Designing a nanobody against a mycobacterial ANTAR domain-containing protein

How can a binder cover a nonpolar patch without stranding the charges around it? This site on an ANTAR domain-containing protein from Mycobacteriaceae is mostly helical, with alanines, a leucine and a phenylalanine lying among arginines and acidic residues. All structures and binding effects here are model predictions, and experiments might show otherwise.

Target sequence: MHAQATRTELDTAVGVLMGRRHCSAATAFAEIAEAARQTGIGATALSRALISLASGVSGRFDHRDEVESRWGEVLGLAKRAGGPDPSSDVSSAASR

Starting nanobody: EVQLVESGGGLVQAGGSLRLSCVASGIGASLEFMAWYRQPPGNERDWVATIYRKTITYADSVKGRFTVSRDNAKNTLYLQMNSLEPEDTATYYCWDVFKNIWGQGTLVTVSS

Here is the predicted structure of the unmutated complex.
Amino acid sequence: MHAQATRTELDTAVGVLMGRRHCSAATAFAEIAEAARQTGIGATALSRALISLASGVSGRFDHRDEVESRWGEVLGLAKRAGGPDPSSDVSSAASR
Amino acid sequence: EVQLVESGGGLVQAGGSLRLSCVASGIGASLEFMAWYRQPPGNERDWVATIYRKTITYADSVKGRFTVSRDNAKNTLYLQMNSLEPEDTATYYCWDVFKNIWGQGTLVTVSS
């Protein structure tokens, strides 16, 4: 459930992007919002996934393929070679 | 449930100004993380501006001409559009990013 604690996760994810891109907070939160619009994945869920990826979580977590594809290089992560499906089954979100 | 209603669109001559309003209503309404998007006729929806708390960012195409403001007492987000150009013609939408709620849109037509 994406509860009202969503502010903390967003602020942490913004900080991660600011540090890696050397950009303003404004640029970072706008980037996360646009990713949410494009994917249909909620901004809180994307933020949690980005934090997990940046923290070095090695297992599966929700939306790992999407955030790795989108932000893996920003985080300085090597591409995951040999993975069988680089993200072909992203749920289609209704566009607005 | 939270609802967003835009208003203030209309026909304006190039060089003119309009102010759009987005009123949020319902229990739990908050304007903490909001965006303006626009959809020109026959085109995809384009980003205009995003506001989170007190910080705002704009698309390059509108910087210096458009200004976002928020009145928390009225639960209203504003988009002040100055120096309008025909390319600004679009349906403008506000979006509550945390709740993933869009308004119905308001049409702005800028004539040459």

Residues are numbered sequentially along each chain, not by an antibody scheme. Each candidate is made from, and compared with, the template, meaning the best design so far. All replacements are in the binder.

1. Compare the E32→W candidate, altered in CDR1, with the template: which is predicted to bind more tightly? Result: The template, by far. Binder E32 lies against target R7 and forms a salt bridge with it, whereas the candidate cannot be placed reliably on the target. Tryptophan removes the charge and adds a large ring, and this comparison alone cannot separate those effects.

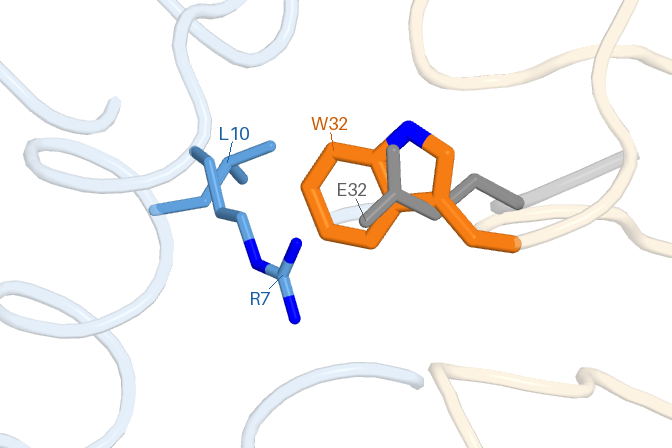
Close-up of E32→W near target R7 and L10, with the old side chain gray, the new one orange and target residues blue. In every panel, a dashed line is a polar contact in that particular model; the description keeps to bonds found in a majority of the models.

2. Should I expect F33→L, in CDR1, to boost binding? Result: No, expect a large decline. Binder F33 rests against target L10, F29 and A33. Leucine is also hydrophobic, but no dependable pose emerges with it. Its branched shape may fit poorly where the flat ring lies.

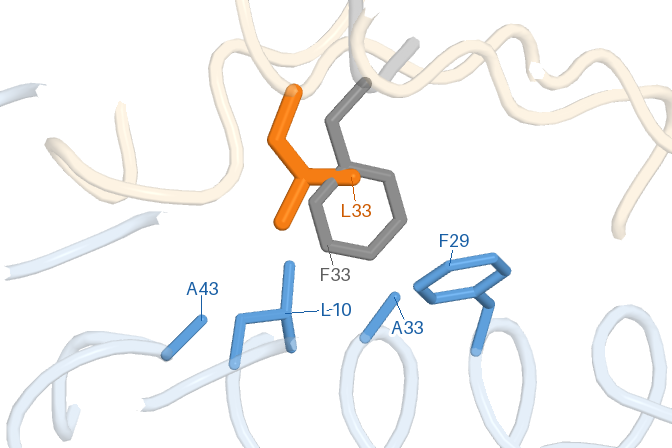
Close-up of F33→L with target L10, F29, A33 and A43.

3. True or false: W95→D + F98→S, both in CDR3, is predicted to favor binding. Result: False; it is predicted to disfavor binding strongly. Binder W95 covers target A33, A36 and R37, while F98 meets target T6 and L10. The candidate's placement is uncertain. Small polar groups probably cannot supply this coverage, though neither replacement can be blamed individually.

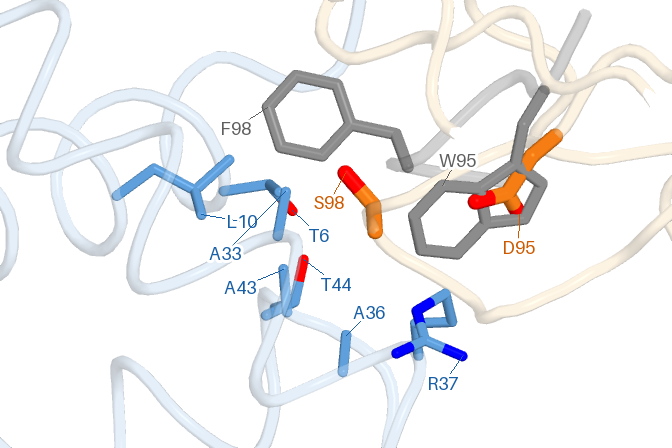
Close-up of W95→D + F98→S with target T6, L10, A33, A36 and R37.

4. Predict the effect of S30→N, in CDR1, on complex formation. Result: It is predicted to be essentially unaffected, so the template stays. Neither serine nor asparagine makes lasting contact with the target, which probably explains why this polar exchange matters little.

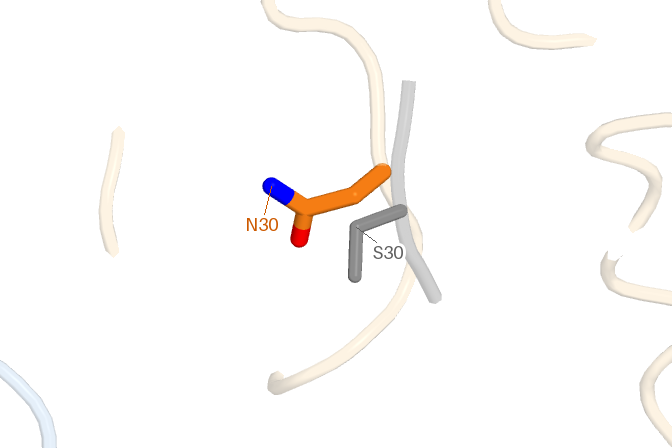
Close-up of S30→N, with no target residue near enough to be drawn.

5. Which is predicted to bind more tightly, the template or the candidate with I56→T in CDR2? Result: The candidate, which becomes the template. Binder I56 only grazes target A26 and F29, and threonine makes no persistent contact. The contacts do not explain the gain, although a polar side chain may suit a position so little buried by the target.

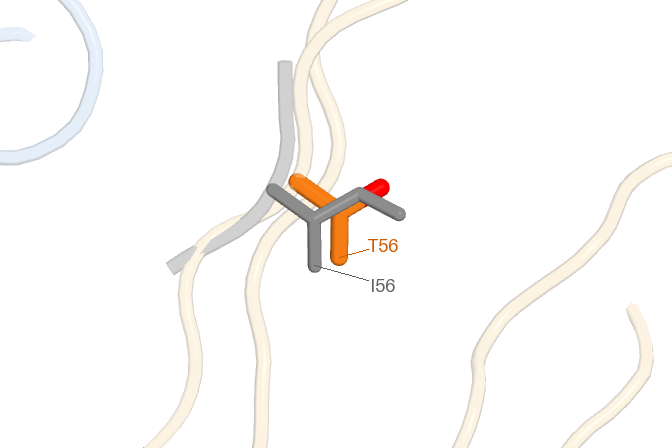
Close-up of I56→T, with no target residue within drawing range.

6. Should I expect T55→V, in CDR2, to strengthen binding? Result: No, expect about the same, and threonine stays. Binder T55 touches target F29, while the similarly shaped valine touches both A26 and F29. Trading a hydroxyl for a methyl adds nonpolar contact without an evident benefit.

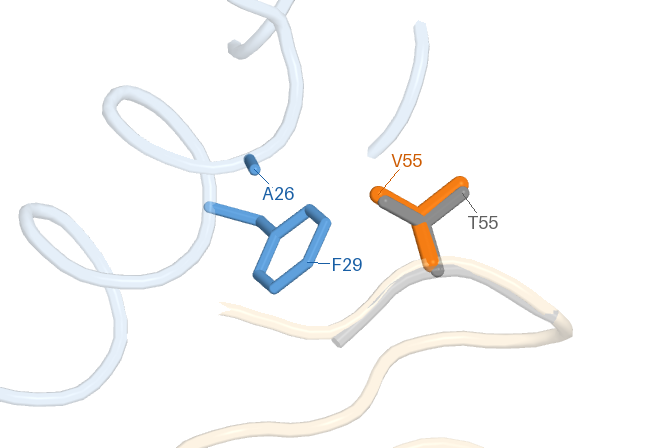
Close-up of T55→V with target A26 and F29.

7. True or false: Y52→K + R53→H, both in CDR2, would favor binding in the model. Result: False; predicted binding is far weaker. Binder Y52 lies against target L10, D11 and F29 and hydrogen-bonds to D11. Binder R53 forms a salt bridge with D11, though it sits near the like-charged target R7. The candidate has no trustworthy pose. Lysine may bring unwelcome charge into a largely nonpolar spot, but the replacements are not separated here.

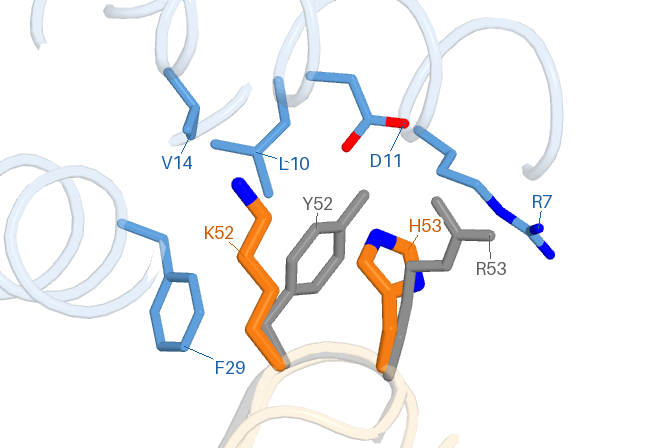
Close-up of Y52→K + R53→H, overlaid on the template's pose, with target R7, L10, D11, V14 and F29.

8. What does Y52→M, in CDR2, do to complex formation? Result: Little change is predicted, and tyrosine stays. Methionine gives up target L10 and the hydrogen bond to D11, keeps F29, and reaches V14 and A25. Other contacts shift too: binder F33, for example, trades target A33 for R7. Flexible nonpolar coverage apparently can stand in for the ring and its hydroxyl.

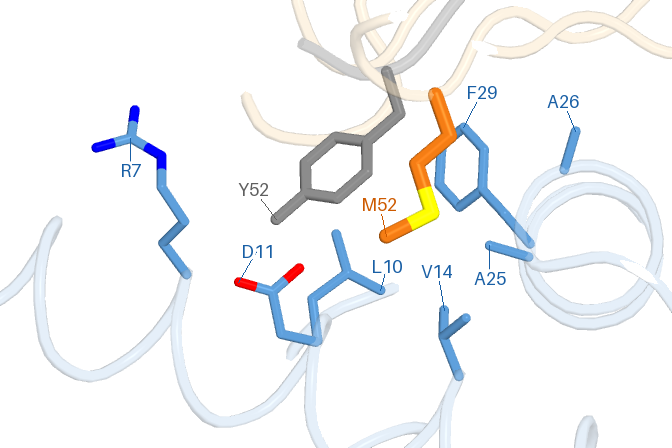
Close-up of Y52→M with target L10, D11, V14, A25 and F29.

9. Compare the E32→D candidate, altered in CDR1, with the template: which should bind more tightly? Result: Neither; the predictions look equivalent, and glutamate stays. The shorter aspartate no longer lies along target R7 but keeps the salt bridge, so the extra length seems dispensable.

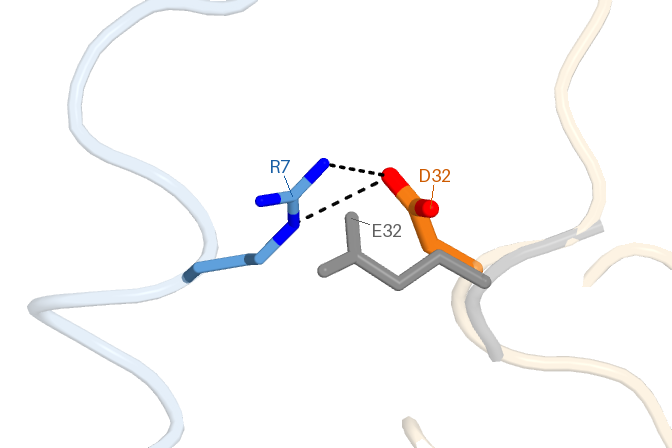
Close-up of E32→D with target R7.

10. Should I expect a boost in binding from T50→H, in CDR2? Result: No, expect a decline. Binder T50 sits against target F29 and A30. Histidine keeps A30 and reaches target A33 but loses F29. Its ring may be too large to settle against this close-fitting helix surface.

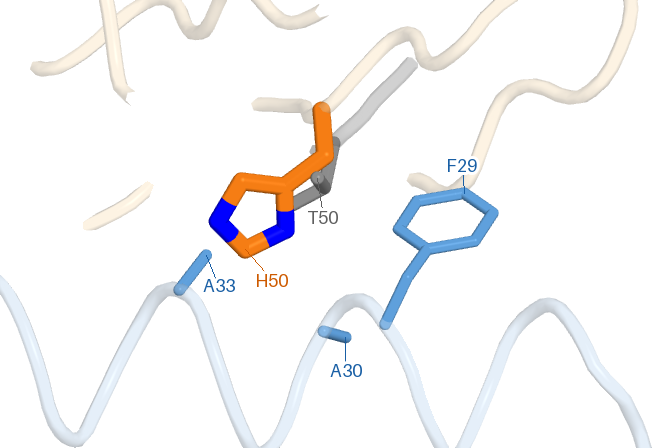
Close-up of T50→H with target F29, A30 and A33.

11. True or false: F98→Y, in CDR3, is expected to favor binding. Result: False; it is expected to disfavor binding. The ring keeps target L10 but loses T6. Elsewhere, binder F33 reaches target A43, while binder V97 and N100 gain hydrogen bonds to the backbone of target A43 and G40, respectively. These additions do not compensate, perhaps because the new hydroxyl is awkward to accommodate.

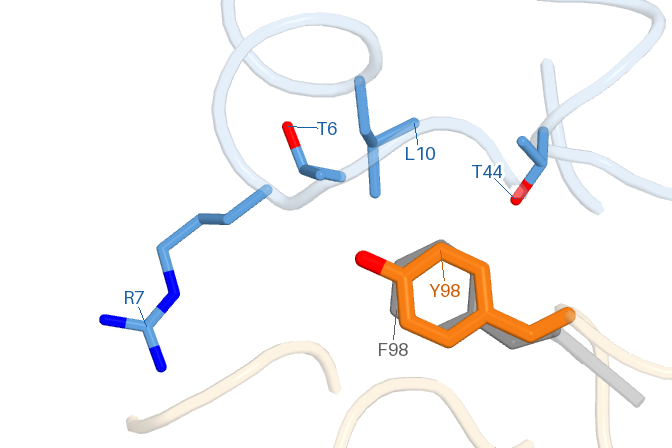
Close-up of F98→Y with target T6, R7, L10 and T44.

12. Predict the effect of F33→S, in CDR1, on complex formation. Result: It is predicted to be strongly favored, and this candidate becomes the template. Serine gives up target L10 and A33, keeps F29, and hydrogen-bonds to R7. Binder Y52 shifts from target L10 toward V14 and A25, binder W47 gains target A30, and binder E32 loses its salt bridge to R7. Since leucine fares badly here, merely removing the ring is not enough. A very small polar residue may let the surfaces settle together while partnering R7.

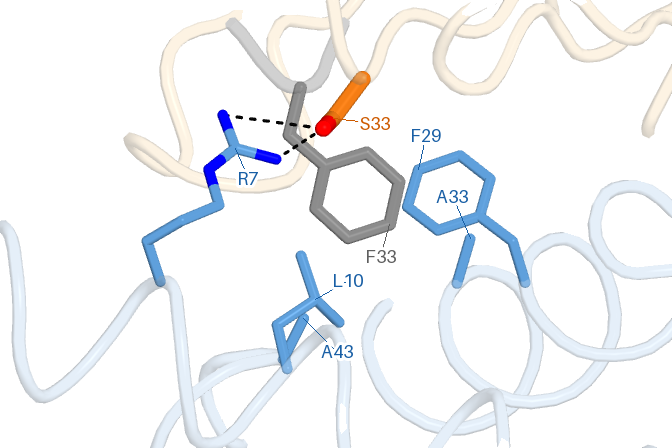
Close-up of F33→S with target R7, L10, F29 and A33.

13. Which is predicted to bind more tightly, the template or the candidate with I51→L + T57→A in CDR2? Result: The candidate, and both replacements are carried forward. Binder position 51 only brushes target F29 either way. Binder A57 keeps target A26 and adds T27, and binder Y52 now reaches A26 too. The loop may sit closer to the helix, but neither replacement can be credited alone.

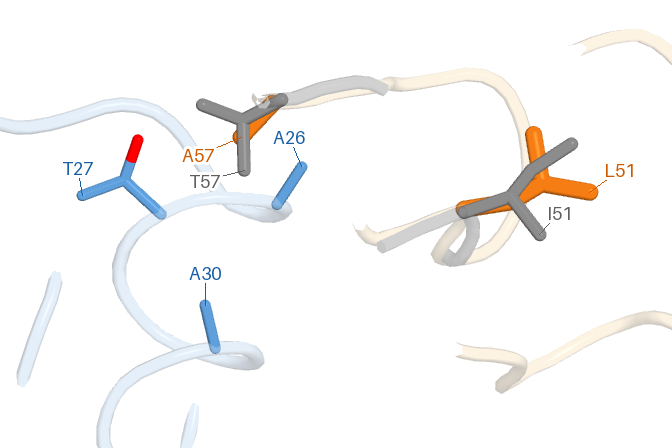
Close-up of I51→L + T57→A with target A26, T27 and A30.

14. Should I expect E32→A, in CDR1, to boost binding? Result: No, expect little change, and glutamate stays. In this template binder E32 only skims target R7, as does alanine. The charge now seems unnecessary. With aspartate also tolerated earlier, bulk is a plausible cause of tryptophan's poor showing, although the templates differ.

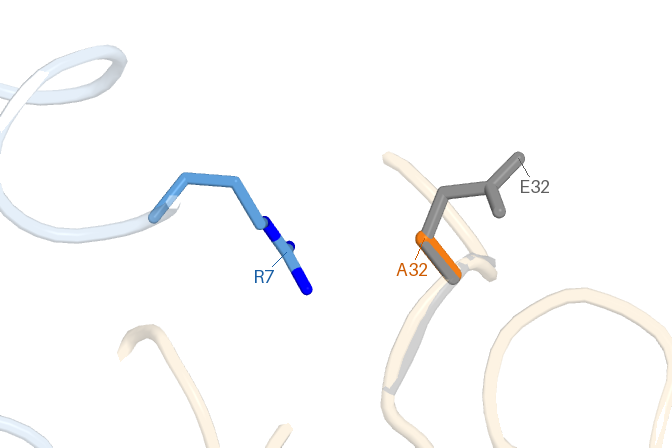
Close-up of E32→A with target R7.

15. True or false: T50→M, in CDR2, is predicted to favor binding. Result: False; it is predicted to disfavor binding. Binder T50 now hydrogen-bonds to the backbone of target A26. Methionine loses that bond, keeps target F29 and A30, and adds A33. Binder Y52 also loses target A26, and W95 loses target A36. As with histidine, a larger side chain may hold the surfaces apart.

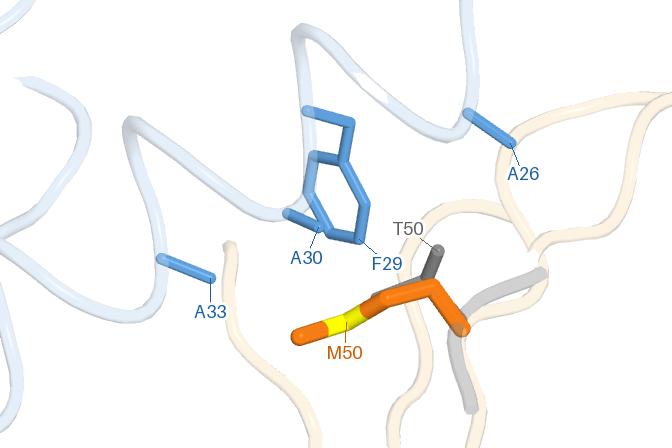
Close-up of T50→M with target A26, F29, A30 and A33.

16. What does R53→G, in CDR2, do to complex formation? Result: It is predicted to stay about the same, and arginine is kept. Glycine makes no lasting target contact, so the salt bridge to target D11 disappears, as does binder S33's hydrogen bond to target R7. Relief from the repulsion between binder R53 and target R7 may offset those losses.

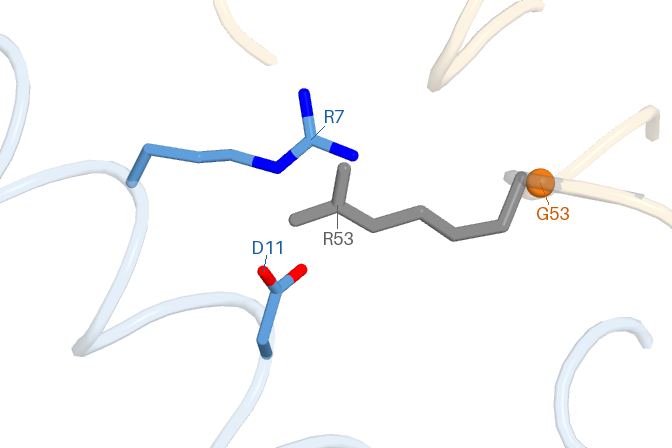
Close-up of R53→G with target R7 and D11.

The best design is candidate 13, which carries F33→S + I51→L + I56→T + T57→A. It has a confidently modelled interface and is predicted to bind far better than the starting nanobody.

Final sequence: EVQLVESGGGLVQAGGSLRLSCVASGIGASLESMAWYRQPPGNERDWVATLYRKTTAYADSVKGRFTVSRDNAKNTLYLQMNSLEPEDTATYYCWDVFKNIWGQGTLVTVSS

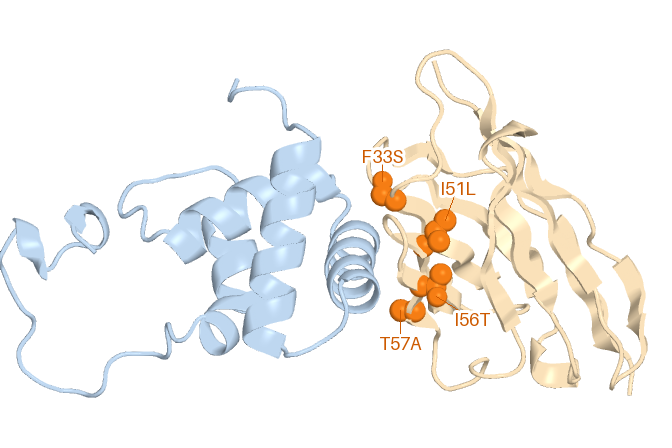
The whole final complex, with the target pale blue, the binder pale orange and side chains that differ from the start as orange spheres.

What does this target want from a binder? The predictions favor small side chains close to its helices: serine at binder 33, partnering target R7, and threonine at binder 50, against target F29 and A30 and the backbone of A26. They also favor threonine at binder 56 and, as a pair, leucine at 51 with alanine at 57.

Larger side chains supply the surrounding coverage. Binder Y52 spans target L10, V14, A25, A26 and F29 and hydrogen-bonds to D11, though methionine does about as well in an earlier template. In CDR3, W95 covers target A33, A36 and R37, V97 meets F29 and A33, and F98 meets T6, R7, L10 and T44. Framework Y37, W47 and W102 touch target E34, A30 and R37, respectively, but their importance is untested. The charges at binder 32 and 53 each appear optional.

The predictions argue against tryptophan at binder 32, leucine at 33, larger residues at 50 and tyrosine at 98, and against the pairs W95→D + F98→S and Y52→K + R53→H.